How does a protein grip a surface where greasy side chains lie among acids and bases? It must cover the nonpolar patches without stranding a charge or pressing like against like. That is the problem this site on a DUF3509 domain-containing protein from Azotobacter poses for a helical, 94-residue minibinder.

Target sequence: MESTRELLVEALAPYKIDIGGVRPDGSRLLTLQNGAGEILIERPLSPVQLMDKWLLIDVVDGIHRDLRILEGRLTPKVIAALERGQCARQNDVF

Starting binder: SRIRRELQELIEYIRDTLDEIKKKYPEELKEPELHQMFQNFLKYVDSVEEKLEKGELTEEQIADQIAILDAMFHDQLVRMKTAIIIELRERANQ

The predicted pose of the binder on its target:
């Protein structure tokens, strides 16, 4: 857990993160704050998301995308294109 | 047109940046999933460039592609950075 926390701190810098204790279902709550202390993201993370390299990469990627959505930098058309690329066969361009 | 040139410059910037990352982290990018992620994104970039060269994009579609490519590039950079951080931390612990 300490190495995973250190990774998340580096990958999500400069935001401040907190990883809560183990919940009854085995999950932990990731809380992300800006410099003003405002909570921007609250996300339950499963044990496998915290242990599996590629699921953790997906978590970090999703958080960065959500932050861009909160900033108003992504339009619905762009969000839809990103979701197609994430869930779709890579040869389905447009 | 100005917006056509803007898309061409974005494509060139994306290719140059990905080339620099590949040169800086050659061992880390031998990971099969990272390599495939690289190739899938470049394949999308190639398809956009081909349509641009063939005159198959309207000015509205060019503007859409600038926004979509910028967002996809950001996502790719986040995923690559996170994967590289994980790889470097794993080596340091061995």
């Amino acid at each position: 857990m300490e190495s995973t926390r250190e990774l998340l701190v580096e990958a999500l810098a400069p935001y401040k993160i907190d990883i809560g204790g183990v919940r009854p279902d085995g999950s932990r709550l990731l809380t992300l704050q800006n410099g003003a202390g405002e909570i921007l993201i609250e996300r339950p993370l499963s044990p496998v998301q915290l242990m599996d390299k590629w699921l953790l990469i997906d978590v970090v990627d999703g958080i960065h995308r959500d932050l861009r959505i909160l900033e108003g930098r992504l339009t619905p058309k762009v969000i839809a294109a990103l979701e197609r690329g994430q869930c779709a066969r890579q040869n389905d361009v447009f | 047109s100005r917006i056509r040139r803007e898309l061409q410059e974005l494509i060139e910037y994306i290719r140059d940046t990905l080339d620099e990352i590949k040169k800086k982290y050659p061992e880390e990018l031998k990971e099969p999933e990272l390599h495939q992620m690289f190739q899938n994104f470049l394949k999308y970039v190639d398809s956009v460039e081909e349509k641009l060269e063939k005159g198959e994009l309207t000015e509205e579609q060019i503007a859409d592609q600038i926004a979509i490519l910028d967002a996809m590039f950001h996502d790719q950079l986040v995923r690559m950075k996170t994967a590289i951080i994980i790889e470097l931390r794993e080596r340091a612990n061995q």

All structures and binding outcomes here are computed rather than measured. Each mutant is built from and compared with the template, the best design so far. Swapped residues belong to the binder, and the partners they touch belong to the target.

## Mutant 1

Problem: Ser47 grazes target Val93, while Asp75 pairs with Arg65 but lies near the like-charged Asp61. Does p.Ser47Val with p.Asp75Gln enhance predicted binding?

Solution: Yes, it enhances predicted binding, and this mutant becomes the template. Val47 rests against Phe94, and Gln75 hydrogen-bonds to Asp61. Relieved repulsion and added nonpolar contact may both contribute.

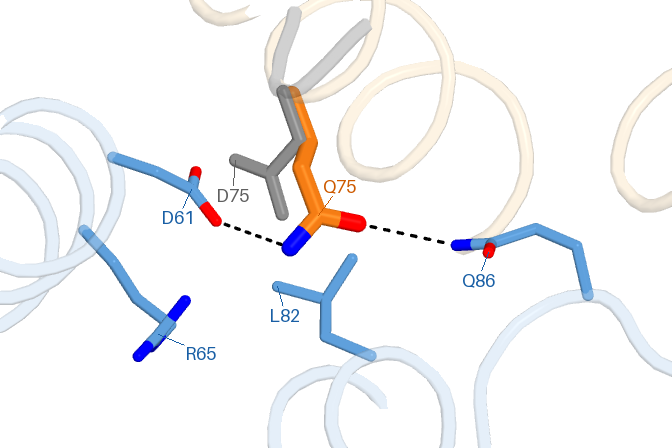
The p.Asp75Gln swap near target Asp61 and Arg65, with the old side chain gray, the new one orange and target residues blue. The close-ups each come from a single predicted structure, whose polar contacts are dashed; the text goes by what most predictions agree on, which may be fewer bonds.

## Mutant 2

Problem: Glu33 touches target Trp54, Gln65 touches Phe94, and Ala71 touches Leu82. Evaluate p.Glu33Met, p.Gln65Met and p.Ala71Leu together: better binder, worse binder, or equivalent?

Solution: A worse binder, as modelled. The methionines keep the old partners and Leu71 adds Leu74 and Val78, but binder Leu34, Asp64 and Ile68 lose packing contacts. Extra bulk at 71 may displace its neighbors.

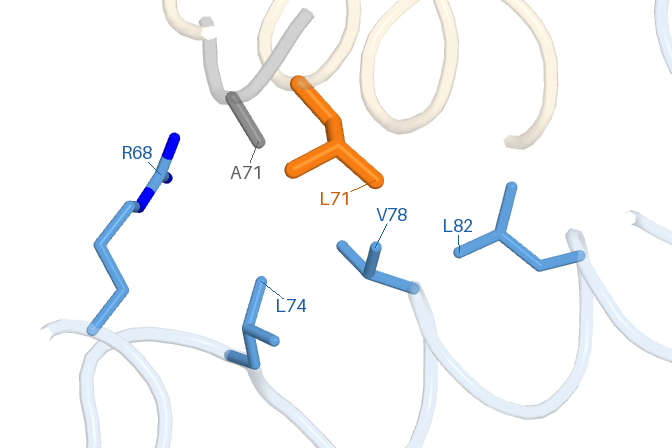
The p.Ala71Leu swap among target Leu74, Val78 and Leu82.

## Mutant 3

Problem: Tyr44 meets target Val93, Ile68 covers Val78 and Ala81, and Arg89 forms salt bridges with Glu6 and Glu10. Do p.Tyr44Ser, p.Ile68Lys and p.Arg89Met weaken or strengthen binding?

Solution: They weaken predicted binding. The binder shifts, Ser44 and Lys68 find no lasting partner, and Met89 touches Glu6 and Leu7 without salt bridges. Lost nonpolar packing is a plausible cause.

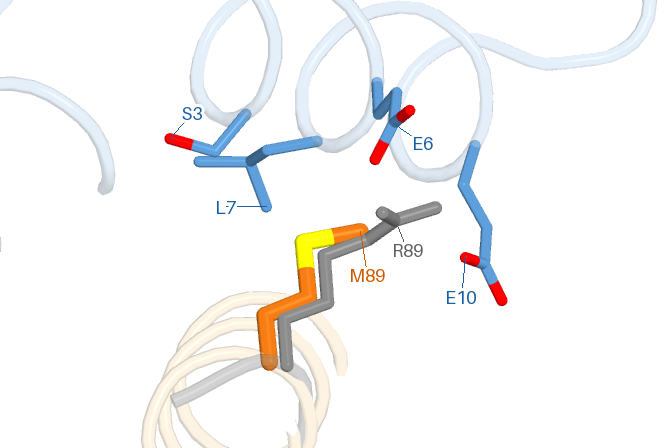
The p.Arg89Met swap beside target Glu6, Leu7 and Glu10.

## Mutant 4

Problem: Glu33 lies against target Trp54, and Gln75 hydrogen-bonds to Asp61. How does binding shift, if at all, with p.Glu33Ser and p.Gln75Val?

Solution: Predicted binding shifts downward. Ser33 lets go of Trp54, Val75 only brushes Asp61 and Leu82, and binder Glu31 loses its salt bridge to Lys53. Either shortened side chain could be responsible.

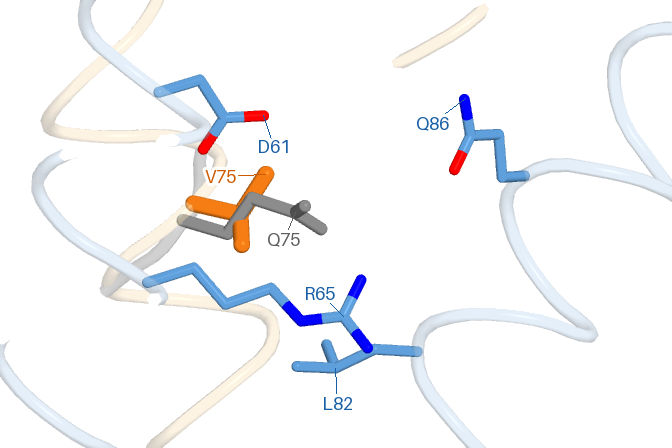
The p.Gln75Val swap near target Asp61 and Leu82.

## Mutant 5

Problem: Glu33 touches target Trp54, Phe41 has no regular partner, and Arg79 lies on Ile57 while pairing with Asp58 and Asp61. Choose one label for p.Glu33Gly, p.Phe41Pro and p.Arg79Ser: beneficial, detrimental, or neutral.

Solution: Severely detrimental in the prediction, which yields no reliable complex. Glycine and proline may destabilize their helices, and serine cannot replace arginine's charge.

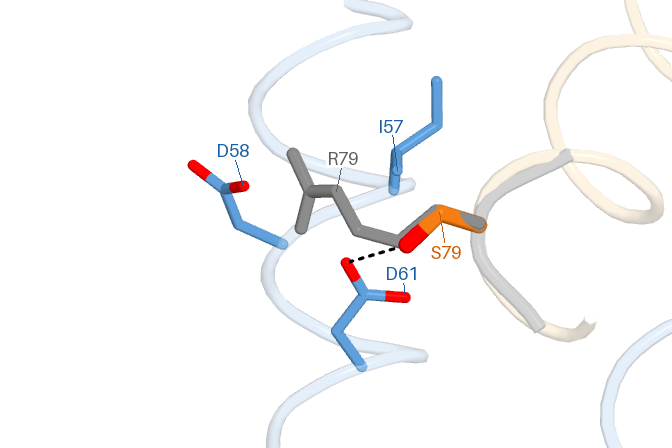
The p.Arg79Ser swap with target Ile57, Asp58 and Asp61.

## Mutant 6

Problem: Lys43 has no lasting partner, Ile85 covers target Leu7, Glu10 and Ala11, and Arg89 pairs with Glu6 and Glu10. Tighter or looser binding after p.Lys43Val, p.Ile85Lys and p.Arg89His?

Solution: Looser, by prediction. Val43 stays unengaged, Lys85 pairs with Glu10, and His89 touches only Ser3. The new salt bridge may not repay the lost ones and the uncovering of target Leu7.

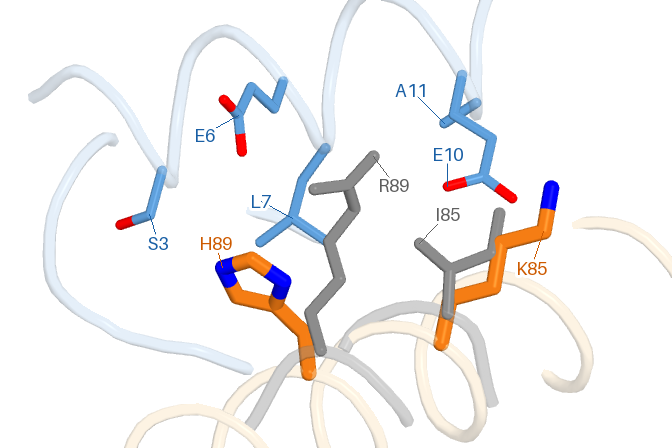
The p.Ile85Lys and p.Arg89His swaps near target Ser3, Leu7 and Glu10.

## Mutant 7

Problem: Phe41, in the third helix, makes no persistent target contact. Does p.Phe41Asn enhance binding?

Solution: No, it reduces predicted binding. Asn41 is also unengaged, yet binder Glu31 and Leu34 leave target Trp54 as binder Met37 arrives. Phe41 probably supports the fold that positions them.

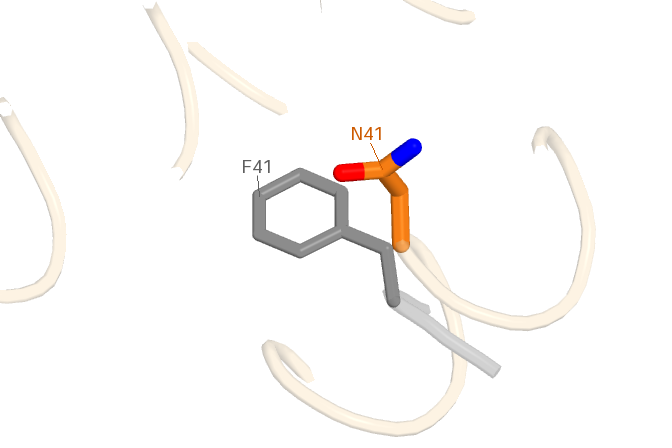
The p.Phe41Asn swap, with the old binder laid onto the new pose and no target residue close enough to draw.

## Mutant 8

Problem: Val47 rests against target Phe94. Evaluate p.Val47Trp: better binder, worse binder, or equivalent?

Solution: About equivalent, as computed, so the template stands. Trp47 finds no stable partner, and binder Val48, Lys51 and Gln65 also release Phe94. This suggests that the target's tail contributes little.

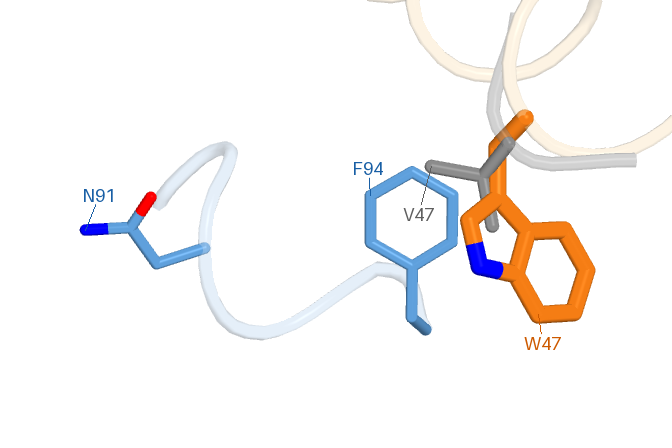
The p.Val47Trp swap with target Asn91 and Phe94.

## Mutant 9

Problem: Leu34 leans on target Trp54, while Phe41 has no lasting partner. Do p.Leu34Arg and p.Phe41Asp weaken or strengthen binding?

Solution: They greatly weaken predicted binding, leaving no trustworthy arrangement of the two chains. Charging two hydrophobic positions may disrupt the binder's own packing.

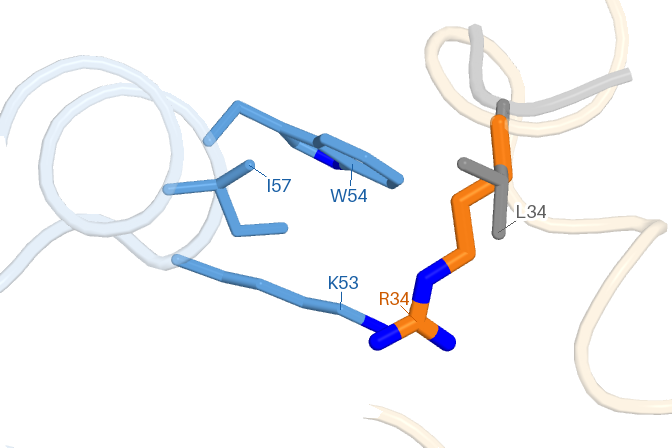
The p.Leu34Arg swap, laid onto the earlier design's pose, near target Lys53, Trp54 and Ile57.

## Mutant 10

Problem: Val47 touches target Phe94, Asp70 pairs with Arg68, and Arg89 pairs with Glu6 and Glu10. How does binding shift, if at all, with p.Val47Glu, p.Asp70Glu and p.Arg89Ile?

Solution: Predicted binding shifts upward, and all three swaps enter the template. Glu47 grazes Val93, Glu70 has no firm partner, and Ile89 sits against Ser3, Glu6 and Leu7. Several salt bridges disappear, so the contacts do not readily explain the gain. Isoleucine's shape may suit this patch, but no mutant tests it alone.

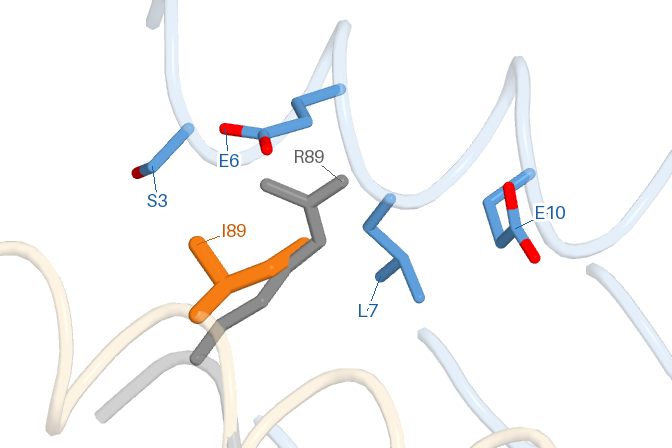
The p.Arg89Ile swap beside target Ser3, Glu6 and Leu7.

## Mutant 11

Problem: Lys51 touches target Phe94, Ala71 touches Leu82, and Ile85 covers Leu7, Glu10 and Ala11. Choose one label for p.Lys51Ile, p.Ala71Leu and p.Ile85Val: beneficial, detrimental, or neutral.

Solution: Strongly detrimental, as modelled, with no dependable complex to inspect. Leucine at 71 again accompanies a loss, suggesting crowding, though the other swaps may share the blame.

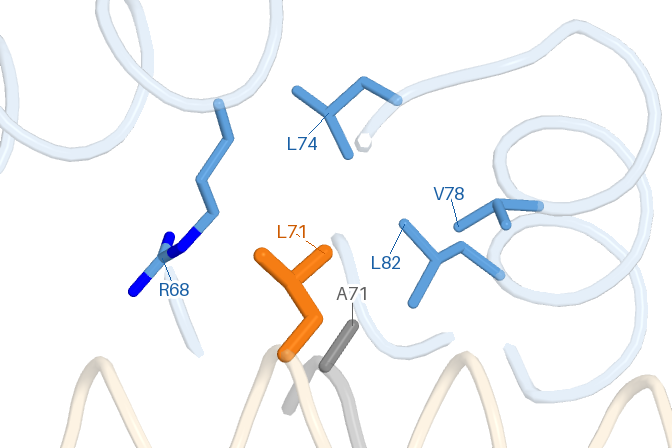
The p.Ala71Leu swap with target Arg68, Leu74, Val78 and Leu82.

## Mutant 12

Problem: Glu33 contacts target Trp54, and Asn40 has no regular partner. Tighter or looser binding after p.Glu33Phe and p.Asn40Tyr?

Solution: Much looser, by prediction. Phe33 touches Trp54 and Val93, and Tyr40 reaches Gly85. However, binder Tyr44 and Val48 lose the target's tail, and binder Arg79 now lies near target Arg89. Rearrangement and repulsion may outweigh the aromatic contacts.

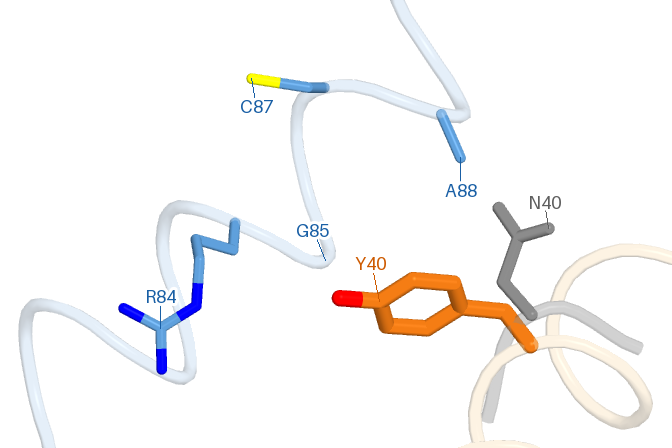
The p.Asn40Tyr swap near target Arg84, Gly85 and Cys87.

## Mutant 13

Problem: Asp19, in the first helix, lies away from the target. Does p.Asp19Glu enhance binding?

Solution: No, predicted binding is essentially unaltered, and the swap is not kept. Glu19 holds the same charge outside the interface, which probably explains the indifference.

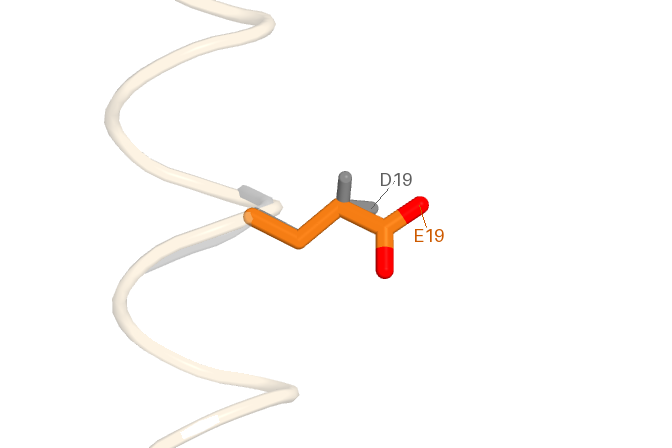
The p.Asp19Glu swap, with no target residue close enough to draw.

## Mutant 14

Problem: Pro32, in the second helix, makes no sustained target contact. Evaluate p.Pro32Phe: better binder, worse binder, or equivalent?

Solution: A better predicted binder, and the new template. Phe32 and binder His35 settle against target Trp54, replacing binder Glu33 and Met37. Binder Glu31 and Arg79 regain salt bridges to Lys53 and Asp58, respectively. This lone swap earns the credit, probably through aromatic packing and perhaps through freeing the backbone from proline.

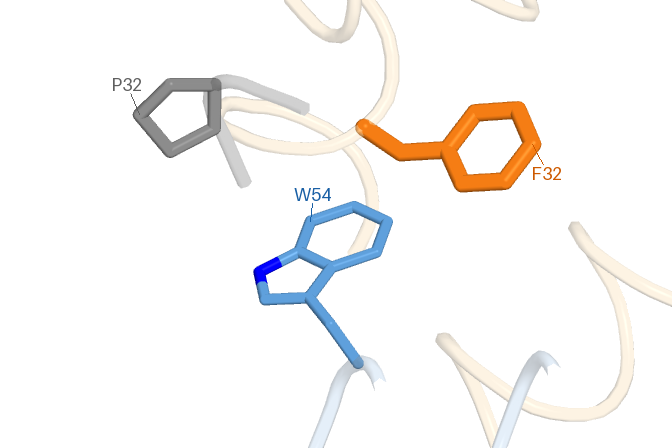
The p.Pro32Phe swap beside target Trp54, with the old binder laid onto the new pose.

## Mutant 15

Problem: Phe32 touches target Trp54, Ala71 touches Leu82, and Met72 covers Ala81 and Leu82. Do p.Phe32Arg, p.Ala71Gln and p.Met72Val weaken or strengthen binding?

Solution: They sharply weaken predicted binding. The binder moves, Arg32 leaves Trp54, and Val72 scarcely reaches Leu82. Gln71 hydrogen-bonds to Arg68, apparently too little compensation for the lost hydrophobic packing.

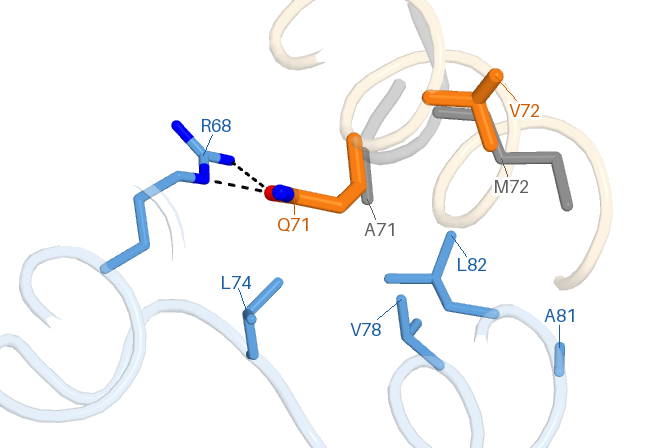
The p.Ala71Gln and p.Met72Val swaps near target Arg68, Ala81 and Leu82.

## Mutant 16

Problem: Glu31 forms a salt bridge with target Lys53. How does binding shift, if at all, with p.Glu31Asp?

Solution: Computed binding shifts downward. Asp31 only skims Lys53 and Trp54. With the charge unchanged, the likely cause is reach, since aspartate is one methylene shorter.

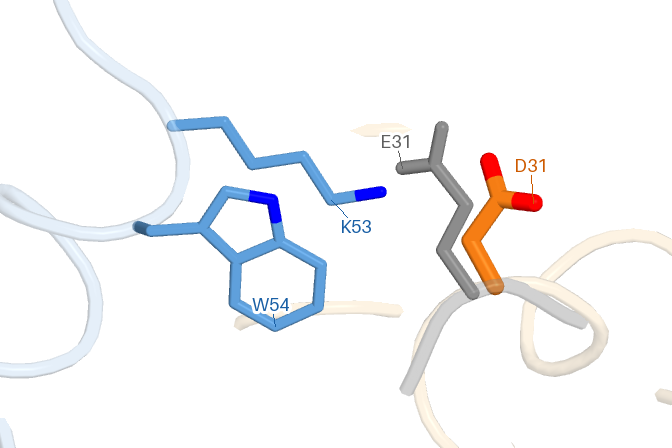
The p.Glu31Asp swap beside target Lys53 and Trp54.

## Mutant 17

Problem: Asn40 brushes target Cys87, Arg89 and Gln90, Tyr44 rests on Val93 and Phe94, and Gln75 hydrogen-bonds to Asp61. Choose one label for p.Asn40Asp, p.Tyr44Phe and p.Gln75Gly: beneficial, detrimental, or neutral.

Solution: Roughly neutral in the prediction, so the template stays. The binder repositions, Asp40 and Phe44 disengage, and Gly75 hardly meets Asp61. Unless the swaps offset one another, the hydrogen bond is dispensable, and removing the original acid at 75 may have mattered more.

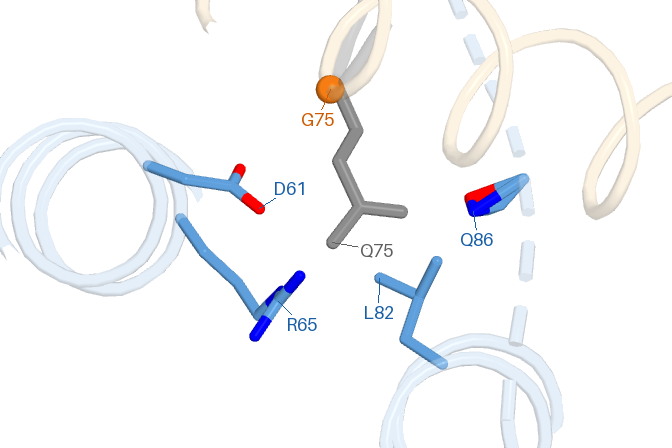
The p.Gln75Gly swap near target Asp61, Arg65 and Leu82.

## Mutant 18

Problem: Ile68 covers target Val78 and Ala81. Tighter or looser binding after p.Ile68Tyr?

Solution: Neither, really, as modelled, and isoleucine stays. Tyr68 touches Lys77, Val78 and Val93, while binder Asp64 stops packing against Lys77. The gains and losses seem to balance.

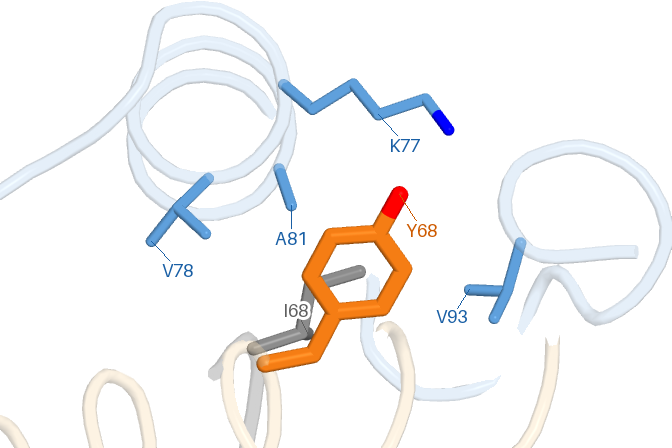
The p.Ile68Tyr swap among target Lys77, Val78, Ala81 and Val93.

## What the target wants

The best design is Mutant 14, predicted to bind far better than the start. It carries p.Pro32Phe, p.Ser47Glu, p.Asp70Glu, p.Asp75Gln and p.Arg89Ile.

Final binder: SRIRRELQELIEYIRDTLDEIKKKYPEELKEFELHQMFQNFLKYVDEVEEKLEKGELTEEQIADQIAILEAMFHQQLVRMKTAIIIELIERANQ

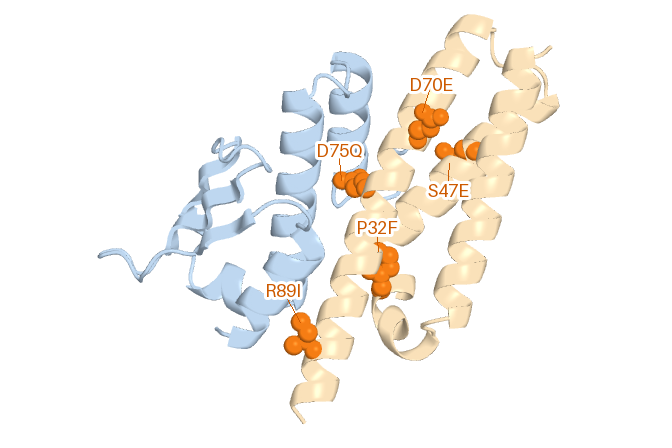
The final complex, with the target pale blue, the binder pale orange and side chains that differ from the start as orange spheres.

The binder's fourth helix carries most of the modelled interface. The predictions favor nonpolar Ile68, small Ala71 and long Met72 against target Val78, Ala81 and Leu82, with tyrosine tolerated at 68. Binder Val78, Thr82 and Ile86, never varied, cover the patch around target Ile57 and Val60, while binder Ile85 and Ile89 cover Leu7. Facing target Asp61, the favored pairing is an uncharged residue at 75 and arginine at 79. Most of these preferences are inferred from combined swaps.

Single swaps give firmer guidance. The predictions favor an aromatic ring at binder position 32 for target Trp54, glutamate's reach at 31 for target Lys53, and phenylalanine at 41, probably to support the fold. Contacts with the target's tail appear negotiable. The predictions disfavor a polar residue at 41 and a shorter acid at 31, and, less certainly, extra bulk at 71, lysine at 68 or 85, and replacement of Glu33.